The target is a glyoxalase-like domain-containing protein from Lysobacter: MINAHEQSEGRLFLQLYCHDQEQMAQFYESVLPFARVSDYIHGTGGGGEGYRHLVLARKDNGGAQIHLIHAKSWEEKALIGNLHFCVSVRRPLQIREFIEWRGLNVVAYHEAPWQETLVFQDPAGNTVSAVAFAPEVVGCGS

The starting design is an 83-residue minibinder: GLRRYRRARRRARRIFRRVLRRARREGLSDEEFIALFKDELGDDFTAEVKPSGSALFSNDDIEMKVFFFPSEPHVLLFKRRER

Structure prediction before any mutation:
């Protein structure tokens, strides 16, 4: 018998520090297959501003979750933009056009028969590789 | 001018929402969406489908681009046309 804990193991959580949680969430929701699964204010019981707990997850439920963290301390601000990660997508070339339309940085684009890869930077400066695997990237031998 | 651009943008958003609702209800392909949106926009617009599958719609006042992303079925972006 497999217990419920073992069935849920292997989930990855990425922590992305940023200056603007809303900007980041809107970015990932618009160009990548993410949706908000948690968004609330925590820690307001002491009369302070609290902090916004904001988590994105893949719409297909198969991927890692992204925890967007407003960087407030010097140590946290030093973590902004430091990550490199990959996301599987269907249409890297359309994402490239969107990134360019928005004036954001496209780092690289590579097309091979088995894989199409776009590398770009998100608004916080993290490096994201959007990858599509064949057959969607190969024009078929016709 | 800016007034024509803003008017064109508001009209295009209204048409886009209407076409999107129909496309979702009827299960239209991306190509069918493009054709319907162009038809609703009218003869003063031209439509160009890019190699990526995105579509650019433009007239004298405005450029608009439709993307077919999984995060939202279709995304519409605007630029003011300056010549």
């Amino acid at each position: 018998m497999i217990n419920a804990h073992e069935q849920s193991e292997g989930r990855l959580f990425l922590q992305l520090y940023c200056h603007d949680q809303e900007q980041m969430a809107q970015f990932y929701e618009s160009v990548l297959p993410f949706a908000r699964v948690s968004d609330y204010i925590h820690g307001t019981g002491g009369g302070g501003e609290g902090y916004r707990h904001l988590v994105l997850a893949r719409k297909d439920n198969g991927g890692a979750q992204i925890h967007l963290i407003h960087a407030k301390s010097w140590e946290e601000k030093a973590l902004i933009g430091n990550l490199h990660f990959c996301v599987s997508v269907r249409r890297p070339l359309q994402i490239r056009e969107f990134i360019e339309w928005r004036g954001l940085n496209v780092v690289a684009y590579h097309e091979a028969p088995w894989q199409e890869t776009l590398v770009f930077q998100d608004p916080a400066g993290n490096t994201v590789s959007a990858v599509a695997f064949a057959p969607e990237v190969v024009g078929c031998g016709s | 001018g800016l007034r024509r651009y803003r008017r064109a943008r508001r009209r295009a958003r209204r048409i886009f929402r209407r076409v999107l609702r129909r496309a979702r209800r009827e299960g239209l392909s991306d190509e069918e969406f493009i054709a319907l949106f162009k038809d609703e926009l009218g003869d003063d617009f031209t439509a160009e489908v890019k190699p990526s599958g995105s579509a650019l719609f433009s007239n004298d006042d405005i450029e608009m681009k439709v993307f077919f992303f999984p995060s939202e079925p279709h995304v519409l972006l605007f630029k003011r046309r300056e010549r």

The site centers on a target helix carrying polar Q94 and E97 alongside hydrophobic I95, F98 and W101, with a neighboring patch around target S30 and V31. The binder meets it with a beta sheet and adjoining loops. All structures here are predicted, and every change in binding is computed from them rather than measured. Each mutant is built on the best design so far, called the reference, and compared with it.

## Mutant 1: H74->Q

What does H74->Q do in the binder's fourth strand?

Result: Predicted affinity is about unchanged. Histidine has no steady partner, whereas glutamine hydrogen-bonds to the backbone of target S30. Other contacts come and go, and the salt bridge from binder K65 to target E97 is lost, so gains and losses may cancel. The starting design remains the reference.

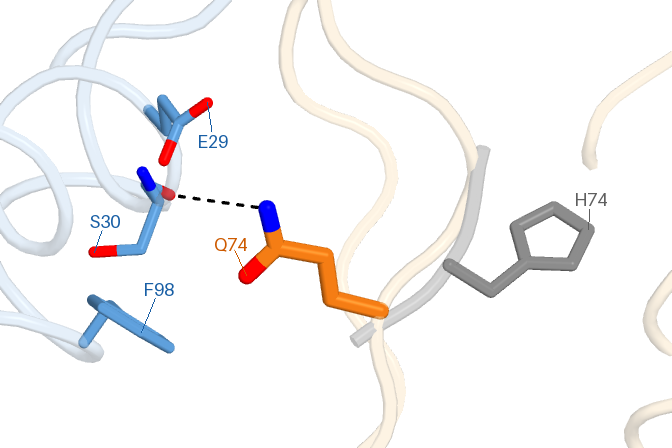
H74->Q near target E29, S30 and F98, with the old side chain gray, the new one orange and target residues blue. Here and below, any dashes link polar atoms that lie close in one sampled model; the discussion ignores those that don't recur across predictions.

## Mutant 2: S52->R and S71->A

What happens when two loop serines change through S52->R and S71->A?

Result: Predicted affinity falls. In the reference, binder S52 hydrogen-bonds to target Q94 and E97, and binder S71 to the backbone of target E29 and S30. The mutant cannot be placed reliably on the target. Lost hydroxyls or arginine's bulk could be responsible, but neither substitution is tested alone.

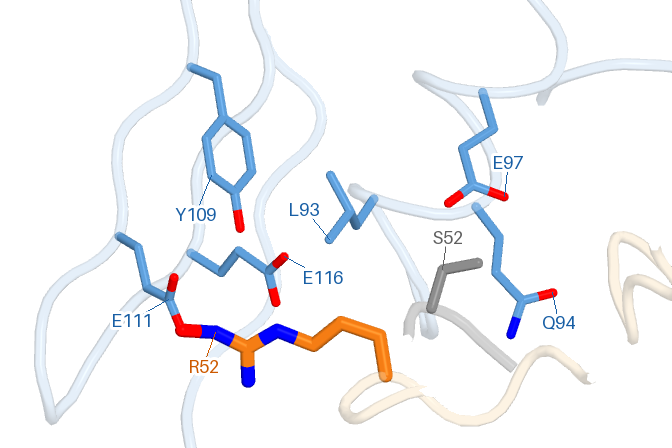
S52->R with target L93, Q94, E97, Y109, E111 and E116.

## Mutant 3: G53->Q and L56->W

How does the second strand respond to G53->Q with L56->W?

Result: The pair decreases predicted affinity. Binder G53 originally grazes target Q94, while binder L56 rests against target W101. Both replacements are larger, so crowding is plausible, though the mutant's position is too uncertain to show it.

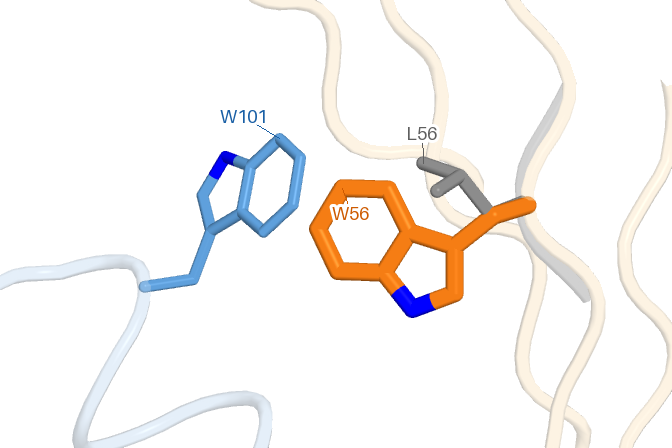
L56->W beside target W101, with the mutant laid onto the earlier design's pose.

## Mutant 4: G53->Q

What does G53->Q do by itself?

Result: Predicted affinity falls here too, so this substitution is unfavorable even without the tryptophan. No dependable pose emerges. Glycine may allow a close approach to target Q94, or a backbone shape that glutamine adopts less readily.

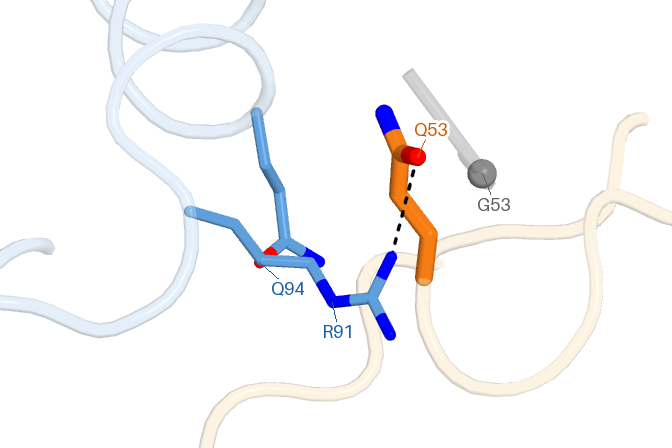
G53->Q with target R91 and Q94.

## Mutant 5: S54->G

One position along the strand, what is the effect of S54->G?

Result: Predicted affinity decreases. Binder S54 lies against target Q94 and hydrogen-bonds to target E97. Glycine has no side chain for either job and may also loosen the strand, which could explain why the mutant has no well-defined placement.

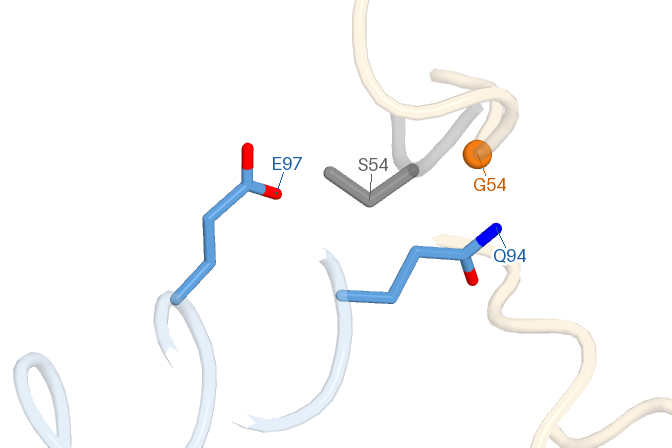
S54->G with target Q94 and E97.

## Mutant 6: L56->F and F67->L

What if neighboring strands trade side chains, with L56->F and F67->L?

Result: The trade lowers predicted affinity and leaves the binding geometry unresolved. In the reference, binder L56 touches target W101, and binder F67 spans target Q94, E97 and F98. Leucine may cover that stretch less fully than a flat ring, although the new ring at binder position 56 could also be at fault.

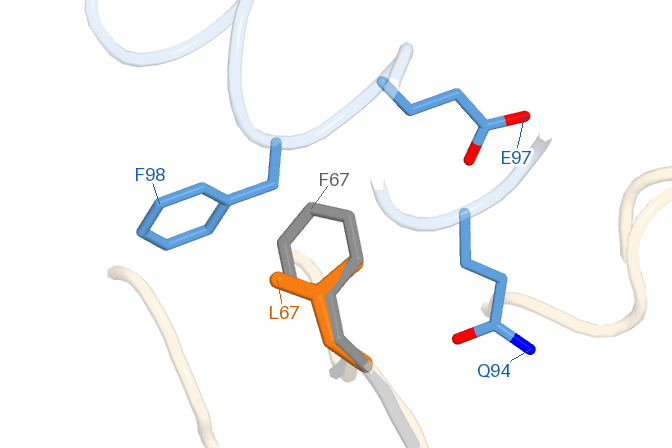
F67->L near target Q94, E97 and F98, with the mutant overlaid on the earlier design's pose.

## Mutant 7: K65->R and S71->T

How do K65->R in the third strand and S71->T in the following loop fare?

Result: Predicted affinity holds roughly steady, and neither is kept. Arginine preserves lysine's positive charge, its salt bridge to target E97 and its contact with target W101. Threonine gives up serine's hydrogen bonds and only brushes target P33. Those bonds may be dispensable, unless the arginine is compensating.

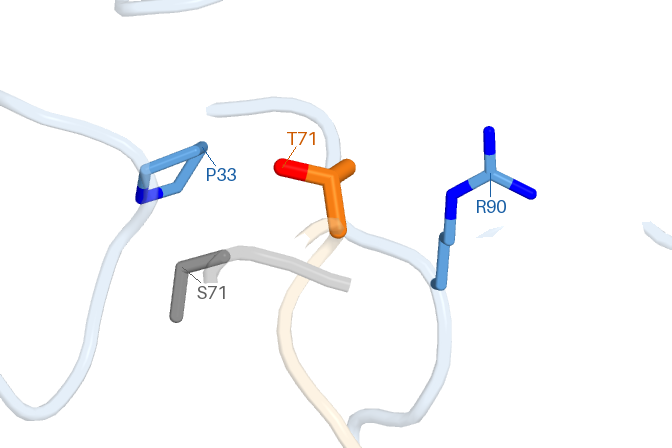
S71->T near target P33 and R90, with the old binder laid onto the new pose.

## Mutant 8: F68->A and L77->I

What comes of pairing F68->A in that loop with L77->I in the fourth strand?

Result: Predicted affinity falls. Binder F68 originally bonds to target Q94 through its backbone, and binder L77 sits against target F98 and W101. Removing the ring might reshape the loop, or isoleucine's branching might fit the aromatic pair poorly. With no trustworthy structure for the mutant, the cause stays open.

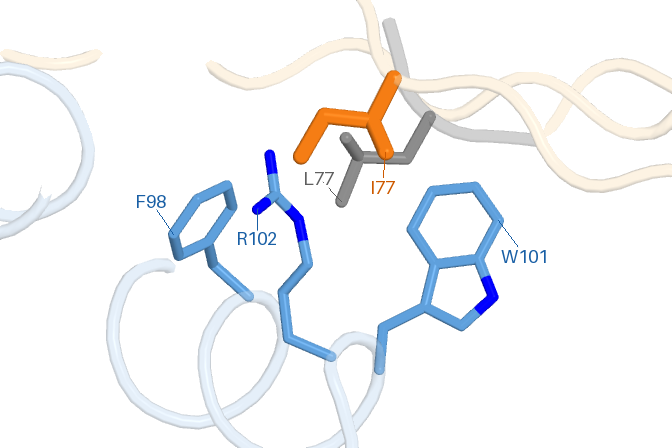
L77->I with target F98, W101 and R102.

## Mutant 9: V75->I

Does V75->I, one extra carbon in the fourth strand, make a difference?

Result: There is little change in predicted affinity, so valine stays. It only skims target S30 and F98, and isoleucine finds no lasting contact. Among other shifts, binder D30 gains a salt bridge to target R90 while binder K65 loses its bridge to target E97, suggesting an even trade.

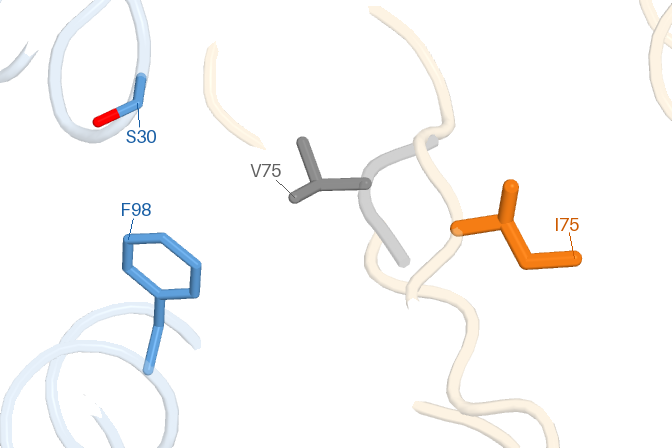
V75->I with target S30 and F98.

## Mutant 10: S71->I

What happens when S71->I makes a polar loop position hydrophobic?

Result: Predicted affinity rises, and this mutant becomes the reference. Serine's hydrogen bonds to target E29, S30 and K59 give way to isoleucine packing against target P33 and D60. Proline's nonpolar ring is a plausible partner for the larger hydrocarbon side chain.

The whole pose also shifts. Binder P70 reaches target L32, and binder D30 and F68 engage target R90, while binder L56 and K65 leave target W101 and the salt bridge to target E97 breaks. The benefit may therefore come partly from repositioning.

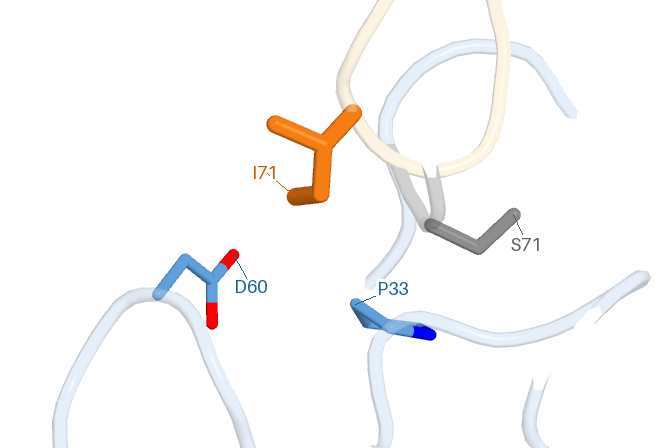
S71->I near target P33 and D60, with the old binder laid onto the new pose.

## Mutant 11: V75->L

With I71 in place, how does the binder respond to V75->L?

Result: Predicted affinity falls sharply, and the mutant cannot be positioned with confidence. Binder V75 has no steady target partner in the reference, so the contacts do not explain this. Valine and isoleucine generally favor strands more than leucine does, which may matter here.

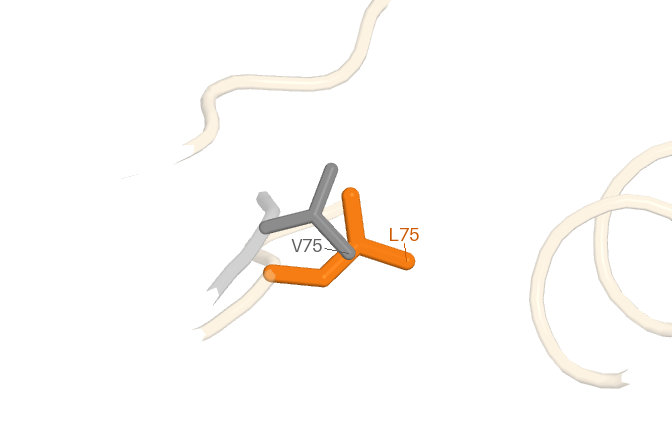
V75->L, with no target residue close enough to be drawn.

## Mutant 12: K50->E and F69->A

What do K50->E in the first strand and F69->A in the loop do together?

Result: They bring a large decrease in predicted affinity, with no reliable pose. In the reference, binder F69 nestles among target V31, Q94, I95 and F98, a largely hydrophobic space that alanine is unlikely to fill. Binder K50 lies just within reach of target E97, where glutamate could be repelled. Either or both may contribute.

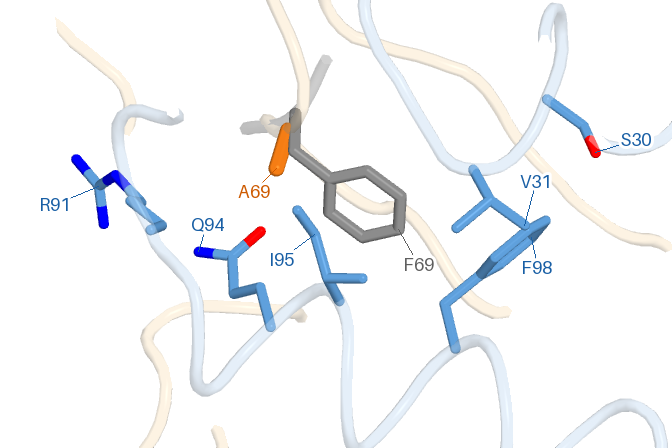
F69->A with target S30, V31, R91, Q94, I95 and F98.

## Mutant 13: F68->Y

What follows when F68->Y adds a hydroxyl to a ring in the loop?

Result: Predicted affinity falls steeply. Binder F68 makes backbone hydrogen bonds to target R90 and Q94, which tyrosine could in principle keep, yet the mutant's placement is uncertain. Those bonds do not account for the loss, though the ring's surroundings may leave little room for a polar tip.

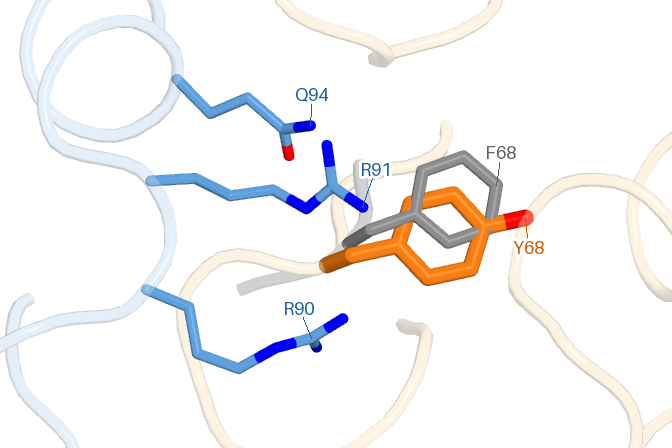
F68->Y with target R90, R91 and Q94.

## Mutant 14: H74->Q and F78->K

How does the fourth strand take H74->Q combined with F78->K?

Result: Predicted affinity increases greatly, and both substitutions join I71 in the new reference. Where histidine has no steady contact, binder Q74 hydrogen-bonds to the backbone of target S30 and leans on target F98. Binder K78 lies against target W101 as the phenylalanine did, and lysine's long chain and positive charge can both suit an aromatic face.

Binder L56 regains target W101 and binder K65 regains its salt bridge to target E97, while two links to target R90 disappear. H74->Q alone is neutral in the starting design, but neither substitution is tested separately alongside I71, so the credit belongs to the pair.

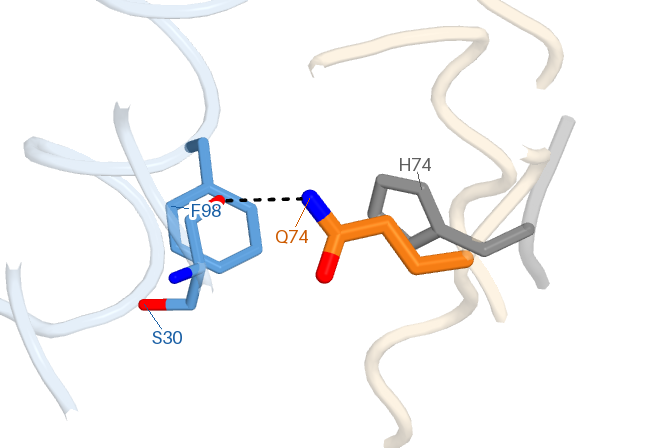
H74->Q with target S30 and F98.

## Mutant 15: S54->T

What does an added methyl group, S54->T, do in the second strand?

Result: Predicted affinity decreases. Threonine keeps serine's contact with target Q94 and its hydrogen bond to target E97, but binder K65 no longer packs against that glutamate. Since glycine is also unfavorable, this position seems to prefer a hydroxyl with minimal bulk.

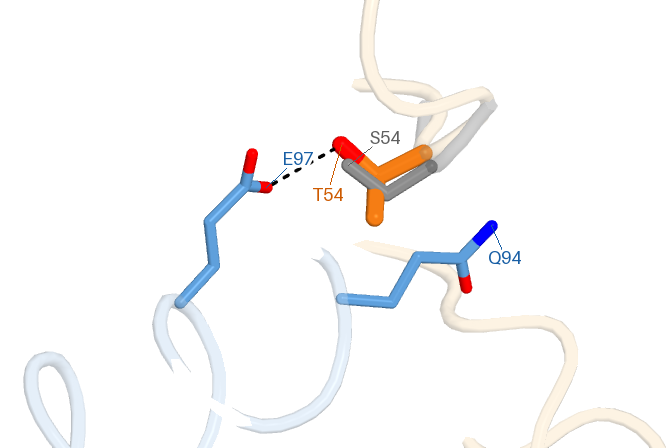
S54->T with target Q94 and E97.

## Mutant 16: F68->E and P70->A

How does the loop respond to F68->E together with P70->A?

Result: Predicted affinity falls a long way, and the new contacts cannot be established. In the reference, binder F68 rests on target R91 and makes backbone hydrogen bonds to target R91 and Q94, while binder P70 touches target S30, L32 and P33. Losing both the ring and the rigid proline may disorganize the loop, even though glutamate could in principle pair with arginine.

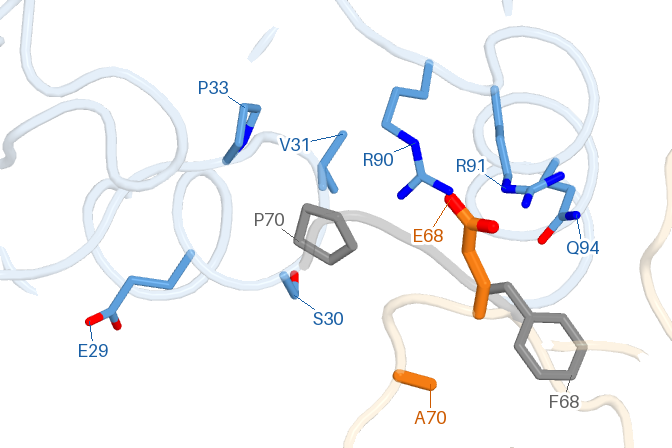
F68->E and P70->A near target E29, S30, V31, P33, R90, R91 and Q94, with the mutant laid onto the earlier design's pose.

## Mutant 17: E63->D and Q74->Y

What is the effect of E63->D in the third strand with Q74->Y in the fourth?

Result: Predicted affinity decreases sharply, and neither is kept. Binder position 63 only grazes target W101 with either acid. Tyrosine still touches target F98 but lacks glutamine's hydrogen bond to target S30. Binder F69 gains a backbone bond to target Q94, yet binder P70 loses target S30 and L32, and binder I71 loses target P33. This suggests that Q74 helps seat the loop, although a role for E63->D cannot be excluded.

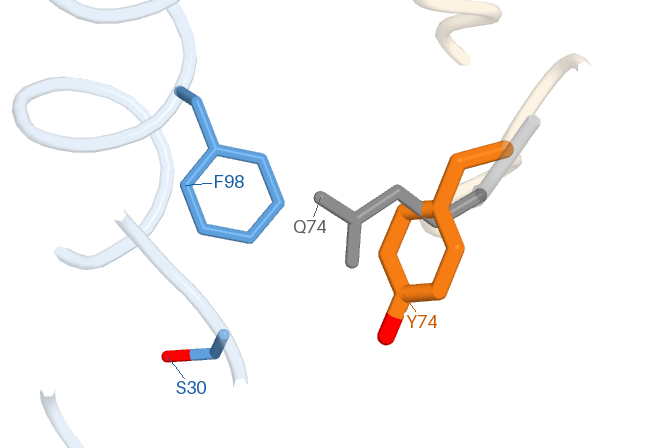
Q74->Y with target S30 and F98.

## What this target wants

The best design overall is mutant 14, which carries S71->I, H74->Q and F78->K and has a confidently modelled interface and far higher predicted affinity than the start: GLRRYRRARRRARRIFRRVLRRARREGLSDEEFIALFKDELGDDFTAEVKPSGSALFSNDDIEMKVFFFPIEPQVLLKKRRER

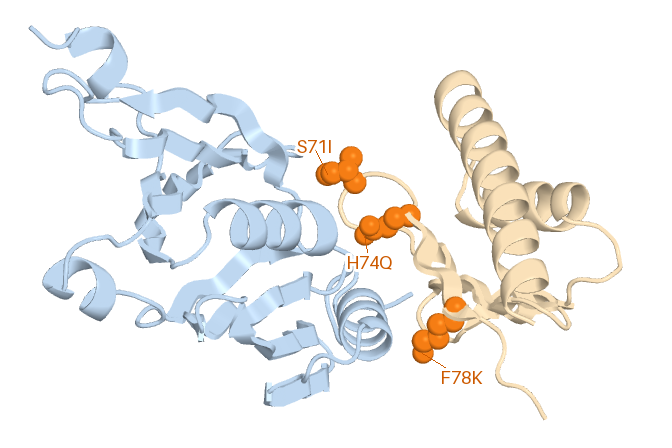
The whole final complex, with the target pale blue, the binder pale orange and the side chains that differ from the start as orange spheres.

Along the target helix, the predictions favor small binder residues near target Q94 and E97: serines at 52 and 54 for hydrogen bonds, with glycine between them. Binder F67 covers the helix, and complementary charges pair binder K65 with target E97 and binder D30 with target R91. Target W101 is met by leucines and lysines, namely binder L56, K65, L76 and K78, the last two filling roles that L77 and K79 hold at the start.

In the binder's loop, the predictions favor keeping phenylalanines at 68 and 69 and proline at 70, with hydrophobic isoleucine at 71 against target P33. Just beyond it, they favor a glutamine at 74 that reaches the backbone of target S30, in combination with lysine at 78.

The single substitutions to avoid, by these predictions, are glutamine at binder position 53, glycine or threonine at 54, tyrosine at 68 and leucine at 75. Removing the aromatic rings at 67 to 69 or placing tyrosine at 74 also looks unfavorable, though that evidence comes only from paired substitutions.